Side-chain replacements in a minibinder against a NadR/Ttd14 AAA domain

The target is the NadR/Ttd14 AAA domain-containing protein from Candidatus Yanofskybacteria.

Target sequence: MSEPLQKKTVEAQIDALKKYLRYDIRYSLPRPFIIEFTGPPSSGKTTVVKEIDDYLRPLGLAKIYPPNEAPREIRHIARLEPDYNMRTALYTLSQLLDEAHSARIDMLLIDRGPFDAYCWPEYWLNKGKITLSEKENLQSYYTNRQFISKVDICYFLVCEAETALQRELRVAIDDSPRETTNLESMKRLERIWRNAQVQVSTLHPNVRLIDTTNMTEVQMIKIIAADLLNTLEQKTKKGL

Starting binder sequence: MSREDAALDDPAGFREVLAEAARDGSLEARIEILEFVLRYHRRRLERSTDPGRRRRLREGIRHFQAELAELRR

The two are predicted to dock like this:
């Protein structure tokens, strides 16, 4: 299918989603409907979250609340330390608990939630910064039923490390190394997220793996929008 | 059974009927959409026993009734 035809198909699919959200989901399912996105750098996550937010926010039918930055008071902790990840995860989990009780939000998009938090302890174990017991304790806490049962669906976006690196190099206007990501670190993160998705799928029925390696941005949006619609329809049907 | 009647019990069918009907932007089409949406919600209210769902469905029915009344003014 040519690029222009693929864009028209995605736009039609998004329009159908908008109408369905307006006329069914708001009053059919408990609110908010909570969607988490997680993935290593350059997996396409930022693009997908932005595009879905751009499509849904103007409708007033879905409220977007991405608590994606650490509170101002944690700027004193180095970003490459386990404490930074832990503090960021605690902030996001606190927001999830608060927002899950909001009757005014139809849909909540979470950029890195409890499933993302699950992934990072393995990275720190590999770096020798925490013990195996500490990793397991953190992972058990982050996947506590009180947190993950509130997430209706989680998308794990992964990309083969070589492709992810090429995408970063093509986007760079200059080669100023801001945070030069090496291929070995990207391979490690890819493996961690792929393994994590399998592991947490035993704990939650709606954890998806989306391999973006050979996908355009349009294809990523199309696949996720279709899966989101299917998931919403299944939940609505069971509520009958 | 009509396609619209079957769609009252099938969320995917409901979405398909809405998408097709909404392509016509006329006032008449918008009224017909809201009438269909009201039938859909009333059917679901009849079949629901969960108090939370019943409350949400009643809220939706009131909302769409008000919207329909505004269109018919």
């Amino acid at each position: 299918m040519s690029e222009p035809l693929q864009k028209k198909t995605v736009e039609a699919q998004i329009d159908a989603l908008k109408k369905y959200l307006r006329y069914d989901i708001r009053y059919s399912l408990p609110r908010p409907f909570i969607i988490e996105f997680t993935g290593p750098p350059s997996s396409g996550k930022t693009t997908v979250v932005k595009e879905i937010d751009d499509y849904l926010r103007p409708l007033g039918l879905a409220k977007i609340y991405p608590p994606n930055e650490a509170p101002r008071e944690i700027r004193h902790i180095a970003r490459l330390e386990p404490d930074y990840n832990m503090r960021t995860a605690l902030y996001t989990l606190s927001q999830l608990l608060d927002e899950a009780h909001s009757a005014r939000i139809d849909m909540l998009l979470i950029d890195r939630g409890p499933f993302d938090a699950y992934c990072w302890p393995e990275y720190w174990l590999n770096k020798g910064k925490i013990t195996l017991s500490e990793k397991e304790n953190l992972q058990s806490y982050y996947t506590n039923r009180q947190f993950i049962s509130k997430v209706d669906i989680c998308y794990f976006l992964v990309c083969e490390a070589e492709t992810a690196l090429q995408r970063e190099l093509r986007v760079a206007i200059d080669d100023s190394p801001r945070e030069t990501t090496n291929l070995e670190s990207m391979k490690r993160l890819e493996r961690i997220w792929r393994n994590a998705q399998v592991q947490v799928s035993t704990l939650h029925p709606n954890v998806r793996l989306i391999d973006t390696t050979n996908m355009t941005e349009v294809q990523m949006i199309k696949i996720i929008a279709a899966d989101l619609l299917n998931t919403l329809e299944q939940k609505t049907k069971k509520g009958l | 059974m009509s396609r619209e009647d079957a769609a009252l019990d099938d969320p995917a069918g409901f979405r398909e009927v809405l998408a097709e009907a909404a392509r016509d932007g006329s006032l008449e089409a918008r009224i017909e959409i809201l009438e269909f949406v009201l039938r859909y919600h009333r059917r679901r209210l009849e079949r629901s026993t969960d108090p939370g769902r019943r409350r949400r469905l009643r809220e939706g029915i009131r909302h769409f009734q008000a919207e329909l009344a505004e269109l018919r003014r």

All structures and binding outcomes here come from computation, and none from experiment.

The first mutant combines A12H in binder helix 2 with I33L in helix 3, and is a far better predicted binder than the starting design. A12 only grazes target E233, whereas the longer, polar histidine lies against it and forms a hydrogen bond. Leucine, like isoleucine, rests on target Y23, and binder R15 gains hydrogen bonds to target N230 and the L229 backbone. Neither replacement can be credited alone. Both are kept in the template, the best design so far, on which each new mutant is built.

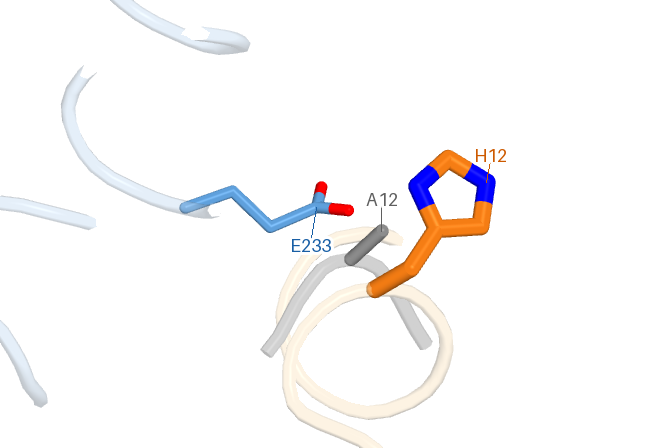
A12H beside target E233, with the old side chain in gray, the new one in orange and target residues in blue. Dashes in these pictures mark polar contacts in a single prediction; the text counts only contacts that most of the models share.

With L57H in helix 4, the design ranks better. Leucine makes little contact with target Y27 and S28, but H57 sits against S28 and hydrogen-bonds to the Y27 backbone through both its side chain and its main chain. An exposed backbone group probably favors a polar partner. H57 joins the template.

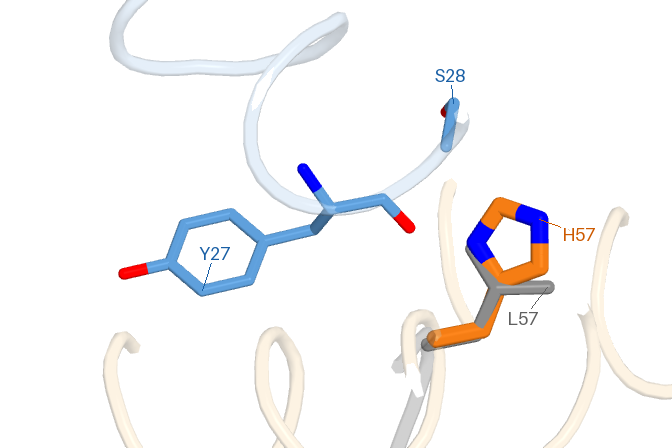
L57H with target Y27 and S28.

G60A, also in helix 4, gives a much poorer predicted binder. The added methyl group meets target Y27, which glycine scarcely touches, but binder H63 loses contact with that residue, and H57 and R53 each lose a hydrogen bond to the target backbone. Glycine seems to let the helix approach closely, and it stays.

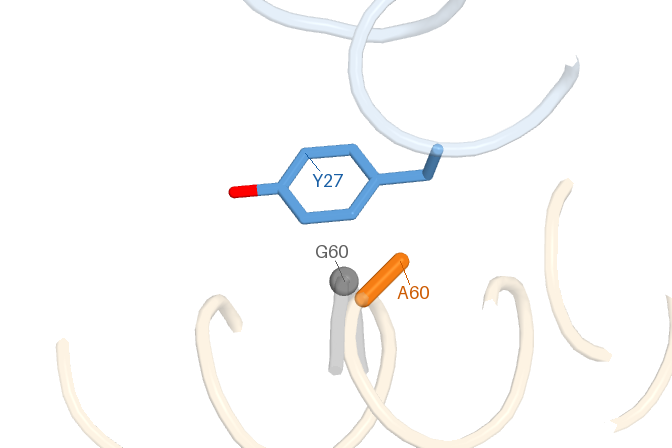
G60A with target Y27.

The mutant carrying F14L in helix 2 and R56M in helix 4 is expected to be a far weaker binder. In the template, F14 lies against target D24, while R56 runs along target Y27, L29 and P30 and hydrogen-bonds to the backbone of S28 and L29. Methionine cannot donate those bonds, but the mutant has no reliable modelled position on the target, so the cause is uncertain. Neither replacement is kept.

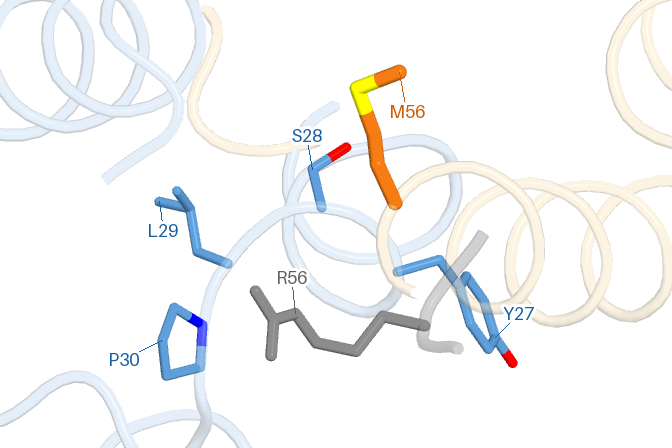
R56M, overlaid on the template's pose, with target Y27, S28, L29 and P30.

Pairing R23E, in the loop after helix 2, with Y40V in helix 3 yields a better predicted binder. The arginine only brushes target K19. Glutamate contacts K19, forms a salt bridge with target R22 and hydrogen-bonds to target Y23, so an acid appears to suit this basic patch despite the like charge of target D15 nearby. V40 gives up the tyrosine's hydrogen bond and contact with target D24, while binder R44 gains a hydrogen bond to target S28. Their separate effects are unknown, and both replacements enter the template.

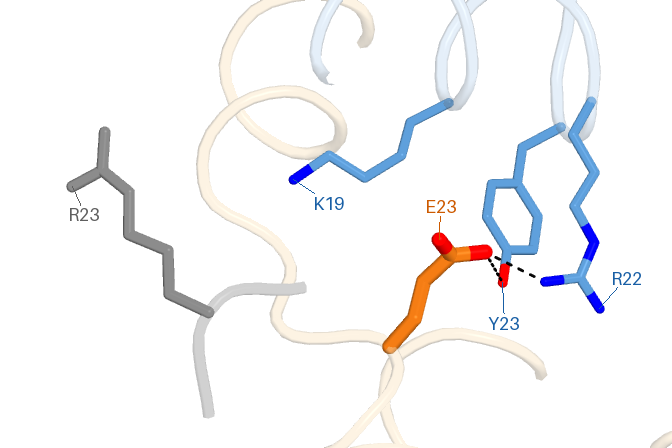
R23E with target K19, R22 and Y23, the earlier binder overlaid on the new pose.

When E20K in helix 2 accompanies G60N in helix 4, the mutant ranks far worse. K20 loses the glutamate's faint contact with target K19. The binder adopts a different pose, in which N60 hydrogen-bonds to target R31 instead of lying near Y27. This fits a need for glycine at position 60, although a new positive charge near K19 may also matter. The template is unchanged.

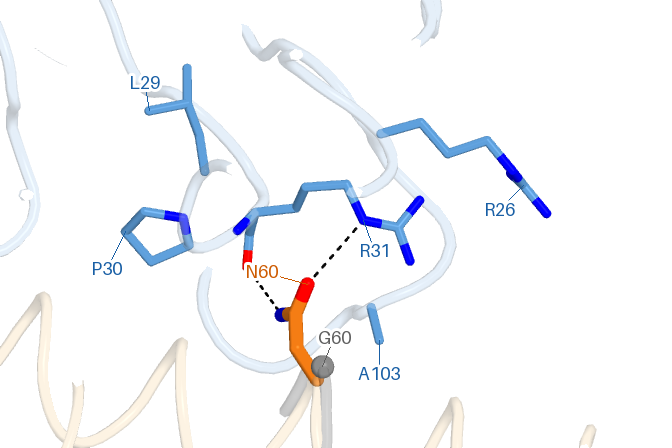
G60N with target R26, L29, P30 and R31, the earlier binder overlaid on the new pose.

H12A in helix 2 together with L34I in helix 3 ranks about the same as the template. Alanine gives up the hydrogen bond to target E233, while I34 meets target Y23 more fully than leucine does. Either the histidine matters little or the new contacts compensate for it. The template keeps H12 and L34.

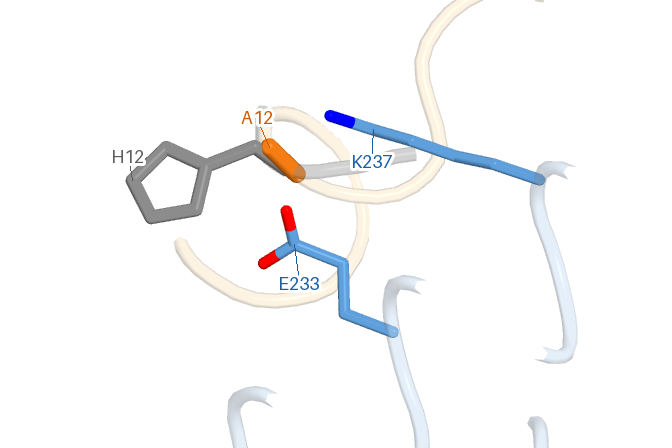
H12A with target E233 and K237.

A mutant with L18F in helix 2 and E23M in the following loop is a much poorer predicted binder. F18 retains the leucine's contacts with target Y20 and Y23 and adds K19. Uncharged M23, however, has no lasting contact, forfeiting the salt bridge to target R22 and the hydrogen bond to target Y23. The binder backbone at A19 and A21 also stops bonding to K19. Loss of the acid is a plausible cause, as is crowding by the ring, and both replacements are dropped.

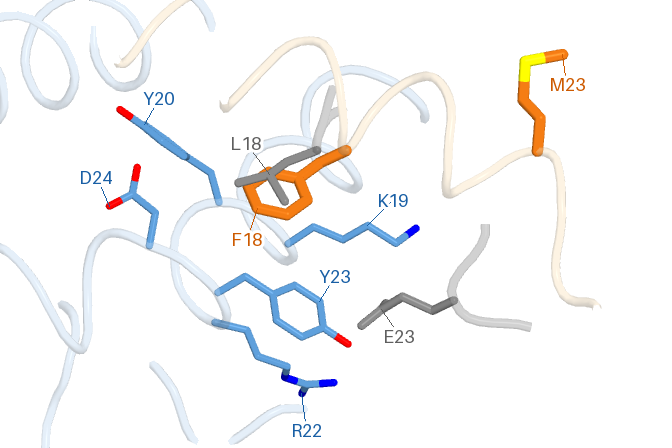
L18F and E23M with target K19, Y20, R22, Y23 and D24.

Combining F14L in helix 2 with E59A in helix 4 leaves predicted binding essentially unchanged. Leucine takes over the phenylalanine's contact with target D24, and alanine loses most of the glutamate's contact with target Y27. Since F14L is tolerated here, R56M becomes the likelier cause of the earlier decline. The template stands.

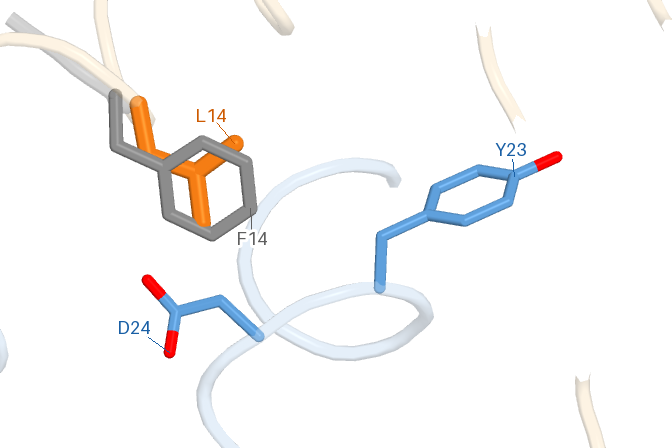
F14L with target Y23 and D24.

Two replacements in helix 3, L33I and R44E, make a mutant expected to bind far more weakly. No dependable pose emerges. In the template, L33 touches target Y23, and R44 forms a salt bridge with target D24, hydrogen-bonds to S28 and contacts L240. The starting design accommodates I33, so suspicion falls on placing an acid opposite D24. Neither is adopted.

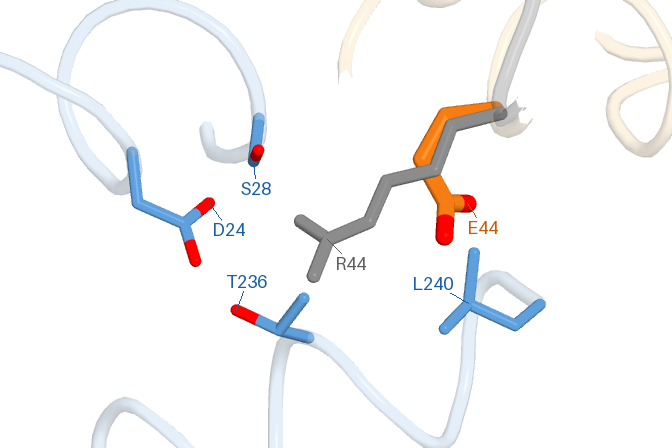
R44E, overlaid on the template's pose, with target D24, S28, T236 and L240.

L33Q in helix 3 plus H63K in helix 4 ranks far worse and is discarded. The original side chains lie against target Y23 and Y27, respectively, and the mutant cannot be placed with confidence. A polar amide may be a poor substitute for leucine beside an aromatic ring, though the lysine could contribute too.

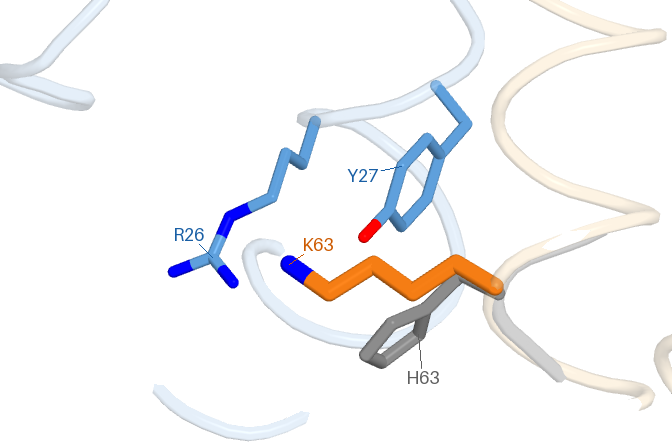
H63K, overlaid on the template's pose, with target R26 and Y27.

With R15E and A19F, both in helix 2, the design is expected to be a much weaker binder, and its pose is uncertain. Template R15 contacts target Y20 and L229, hydrogen-bonds to N230 and forms a salt bridge with E233, which glutamate would repel. Phenylalanine also adds bulk where the backbone of binder A19 bonds to target K19. Either could be responsible, and neither is retained.

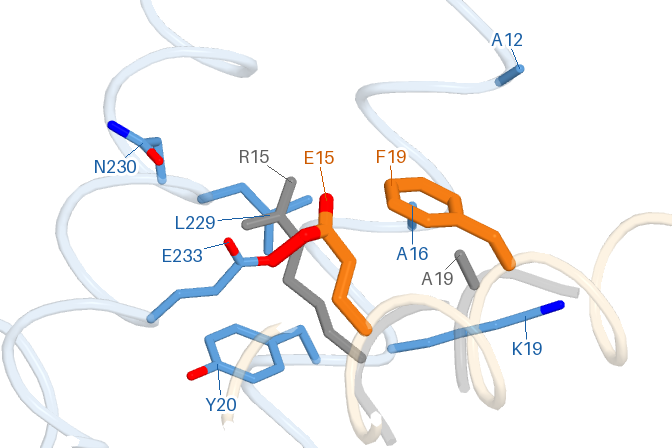
R15E and A19F with target K19, Y20, L229, N230 and E233.

The single replacement F64I in helix 4 produces a far poorer predicted binder. Phenylalanine spans target Y23 and Y27, but isoleucine reaches only Y23. Hydrogen bonds from binder E23 to target Y23 and from binder A19 to target K19 also disappear. A broad aromatic ring seems suited to bridging the two tyrosines, and F64 remains.

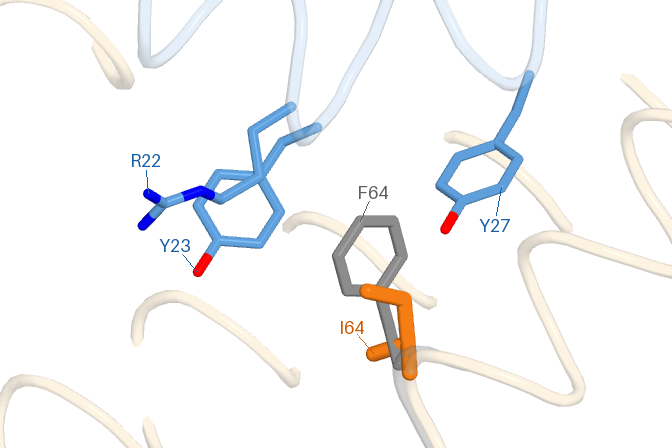
F64I with target R22, Y23 and Y27.

H63S, in the same helix, ranks level with the template. Serine trades the histidine's close contact with target Y27 for a hydrogen bond to it, suggesting that a ring is unnecessary here. With no gain, H63 stays.

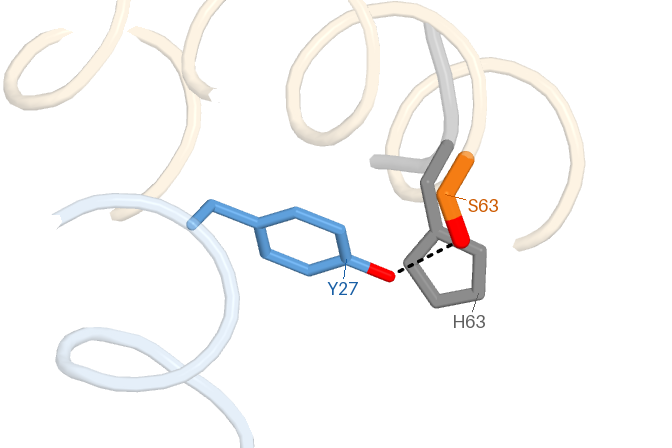
H63S with target Y27.

F14Y in helix 2 and R56N in helix 4 together rank far worse. Y14 keeps the contact with target D24 and adds Y20. The shorter N56 still touches target Y27 and hydrogen-bonds to the L29 backbone, but no longer lies along L29 and P30, and binder H12 loses its hold on target E233. Both mutants lacking R56 fare badly, which suggests that its length and charge are useful, though each also alters F14. The template is retained.

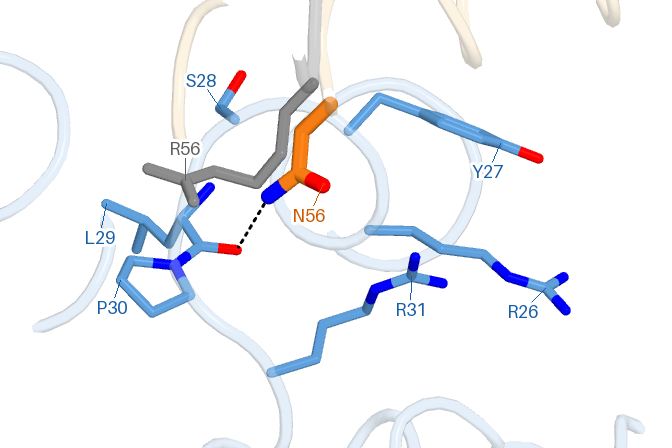
R56N with target Y27, L29, P30 and R31.

The mutant with A21G in the loop and E59M in helix 4 is a much poorer predicted binder, with no trustworthy pose. In the template, the A21 backbone hydrogen-bonds to target K19 and E59 touches target Y27. Glycine could make the same bond, and alanine is tolerated at 59, so the contacts do not explain the result. A looser loop is one possibility. Both replacements are set aside.

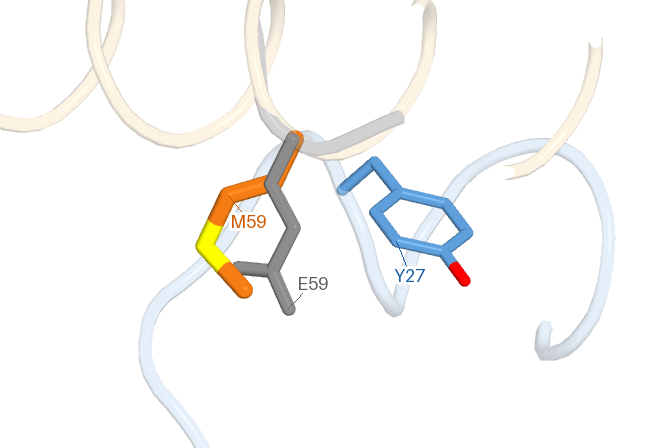
E59M, overlaid on the template's pose, with target Y27.

Introducing L33Q in helix 3 and F64Q in helix 4 gives a design expected to be a far weaker binder, again without a reliable pose. Two nonpolar partners of target Y23, one of which also covers Y27, become polar amides. This probably undermines the hydrophobic contact around the tyrosines, and the template keeps L33 and F64.

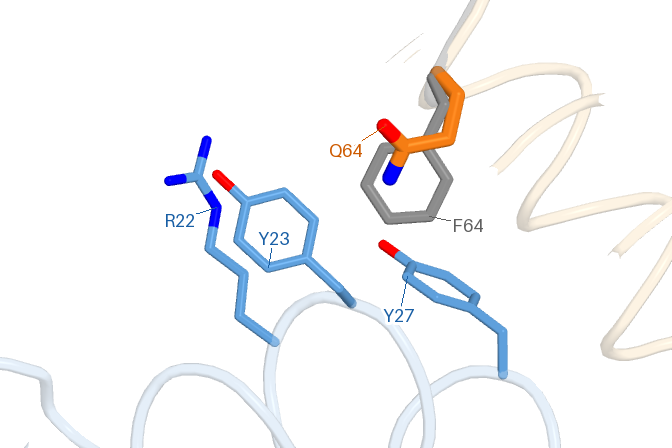
F64Q, overlaid on the template's pose, with target R22, Y23 and Y27.

R15L in helix 2 combined with E67M in helix 4 ranks far worse and is not kept. The model finds no convincing placement. These nonpolar side chains cannot reproduce the salt bridges from R15 to target E233 and from E67 to target R22, or the hydrogen bond from R15 to N230. Which loss matters more is unresolved.

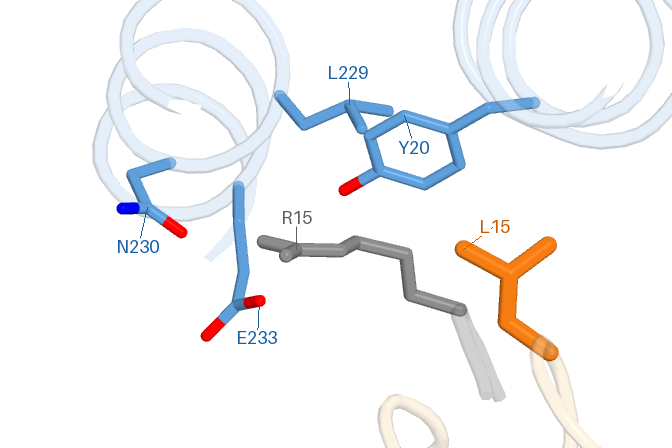
R15L, overlaid on the template's pose, with target Y20, L229, N230 and E233.

The best design overall carries A12H, R23E, I33L, Y40V and L57H. It is a far better predicted binder than the starting design, and its interface is modelled with confidence.

Final binder sequence: MSREDAALDDPHGFREVLAEAAEDGSLEARIELLEFVLRVHRRRLERSTDPGRRRRHREGIRHFQAELAELRR

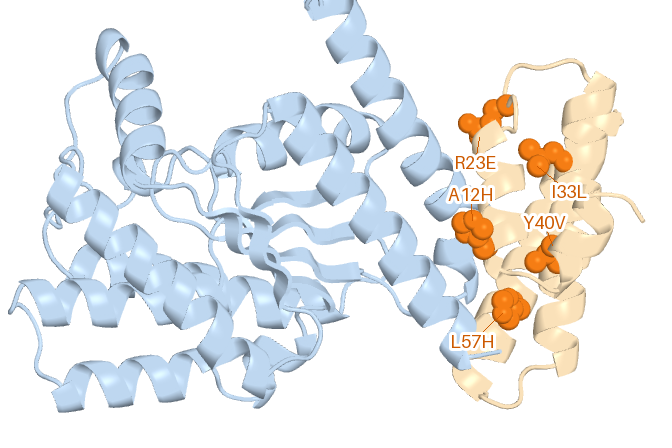
The final complex, with the target in pale blue, the binder in pale orange and side chains that differ from the start as orange spheres.

The predictions favor a binder that covers target Y23 and Y27 with nonpolar side chains: L18, L33 and V37 against Y23, and aromatic F64 across both. Near target Y27, they favor glycine at binder position 60 and a histidine at 57 that bonds to the target backbone. These two and F64 have support from single replacements.

Around this center, paired replacements point to matching charges: binder R15 opposite target E233, R44 opposite D24, and E23 and E67 opposite R22, with the long R56 lying along target L29 and P30. Binder positions 12, 14, 59 and 63 accept certain smaller residues with little predicted change. The modelled results argue against adding a side chain at 60, losing the ring at 64, putting glutamine at 33, and neutralizing or reversing the charges that form the salt bridges.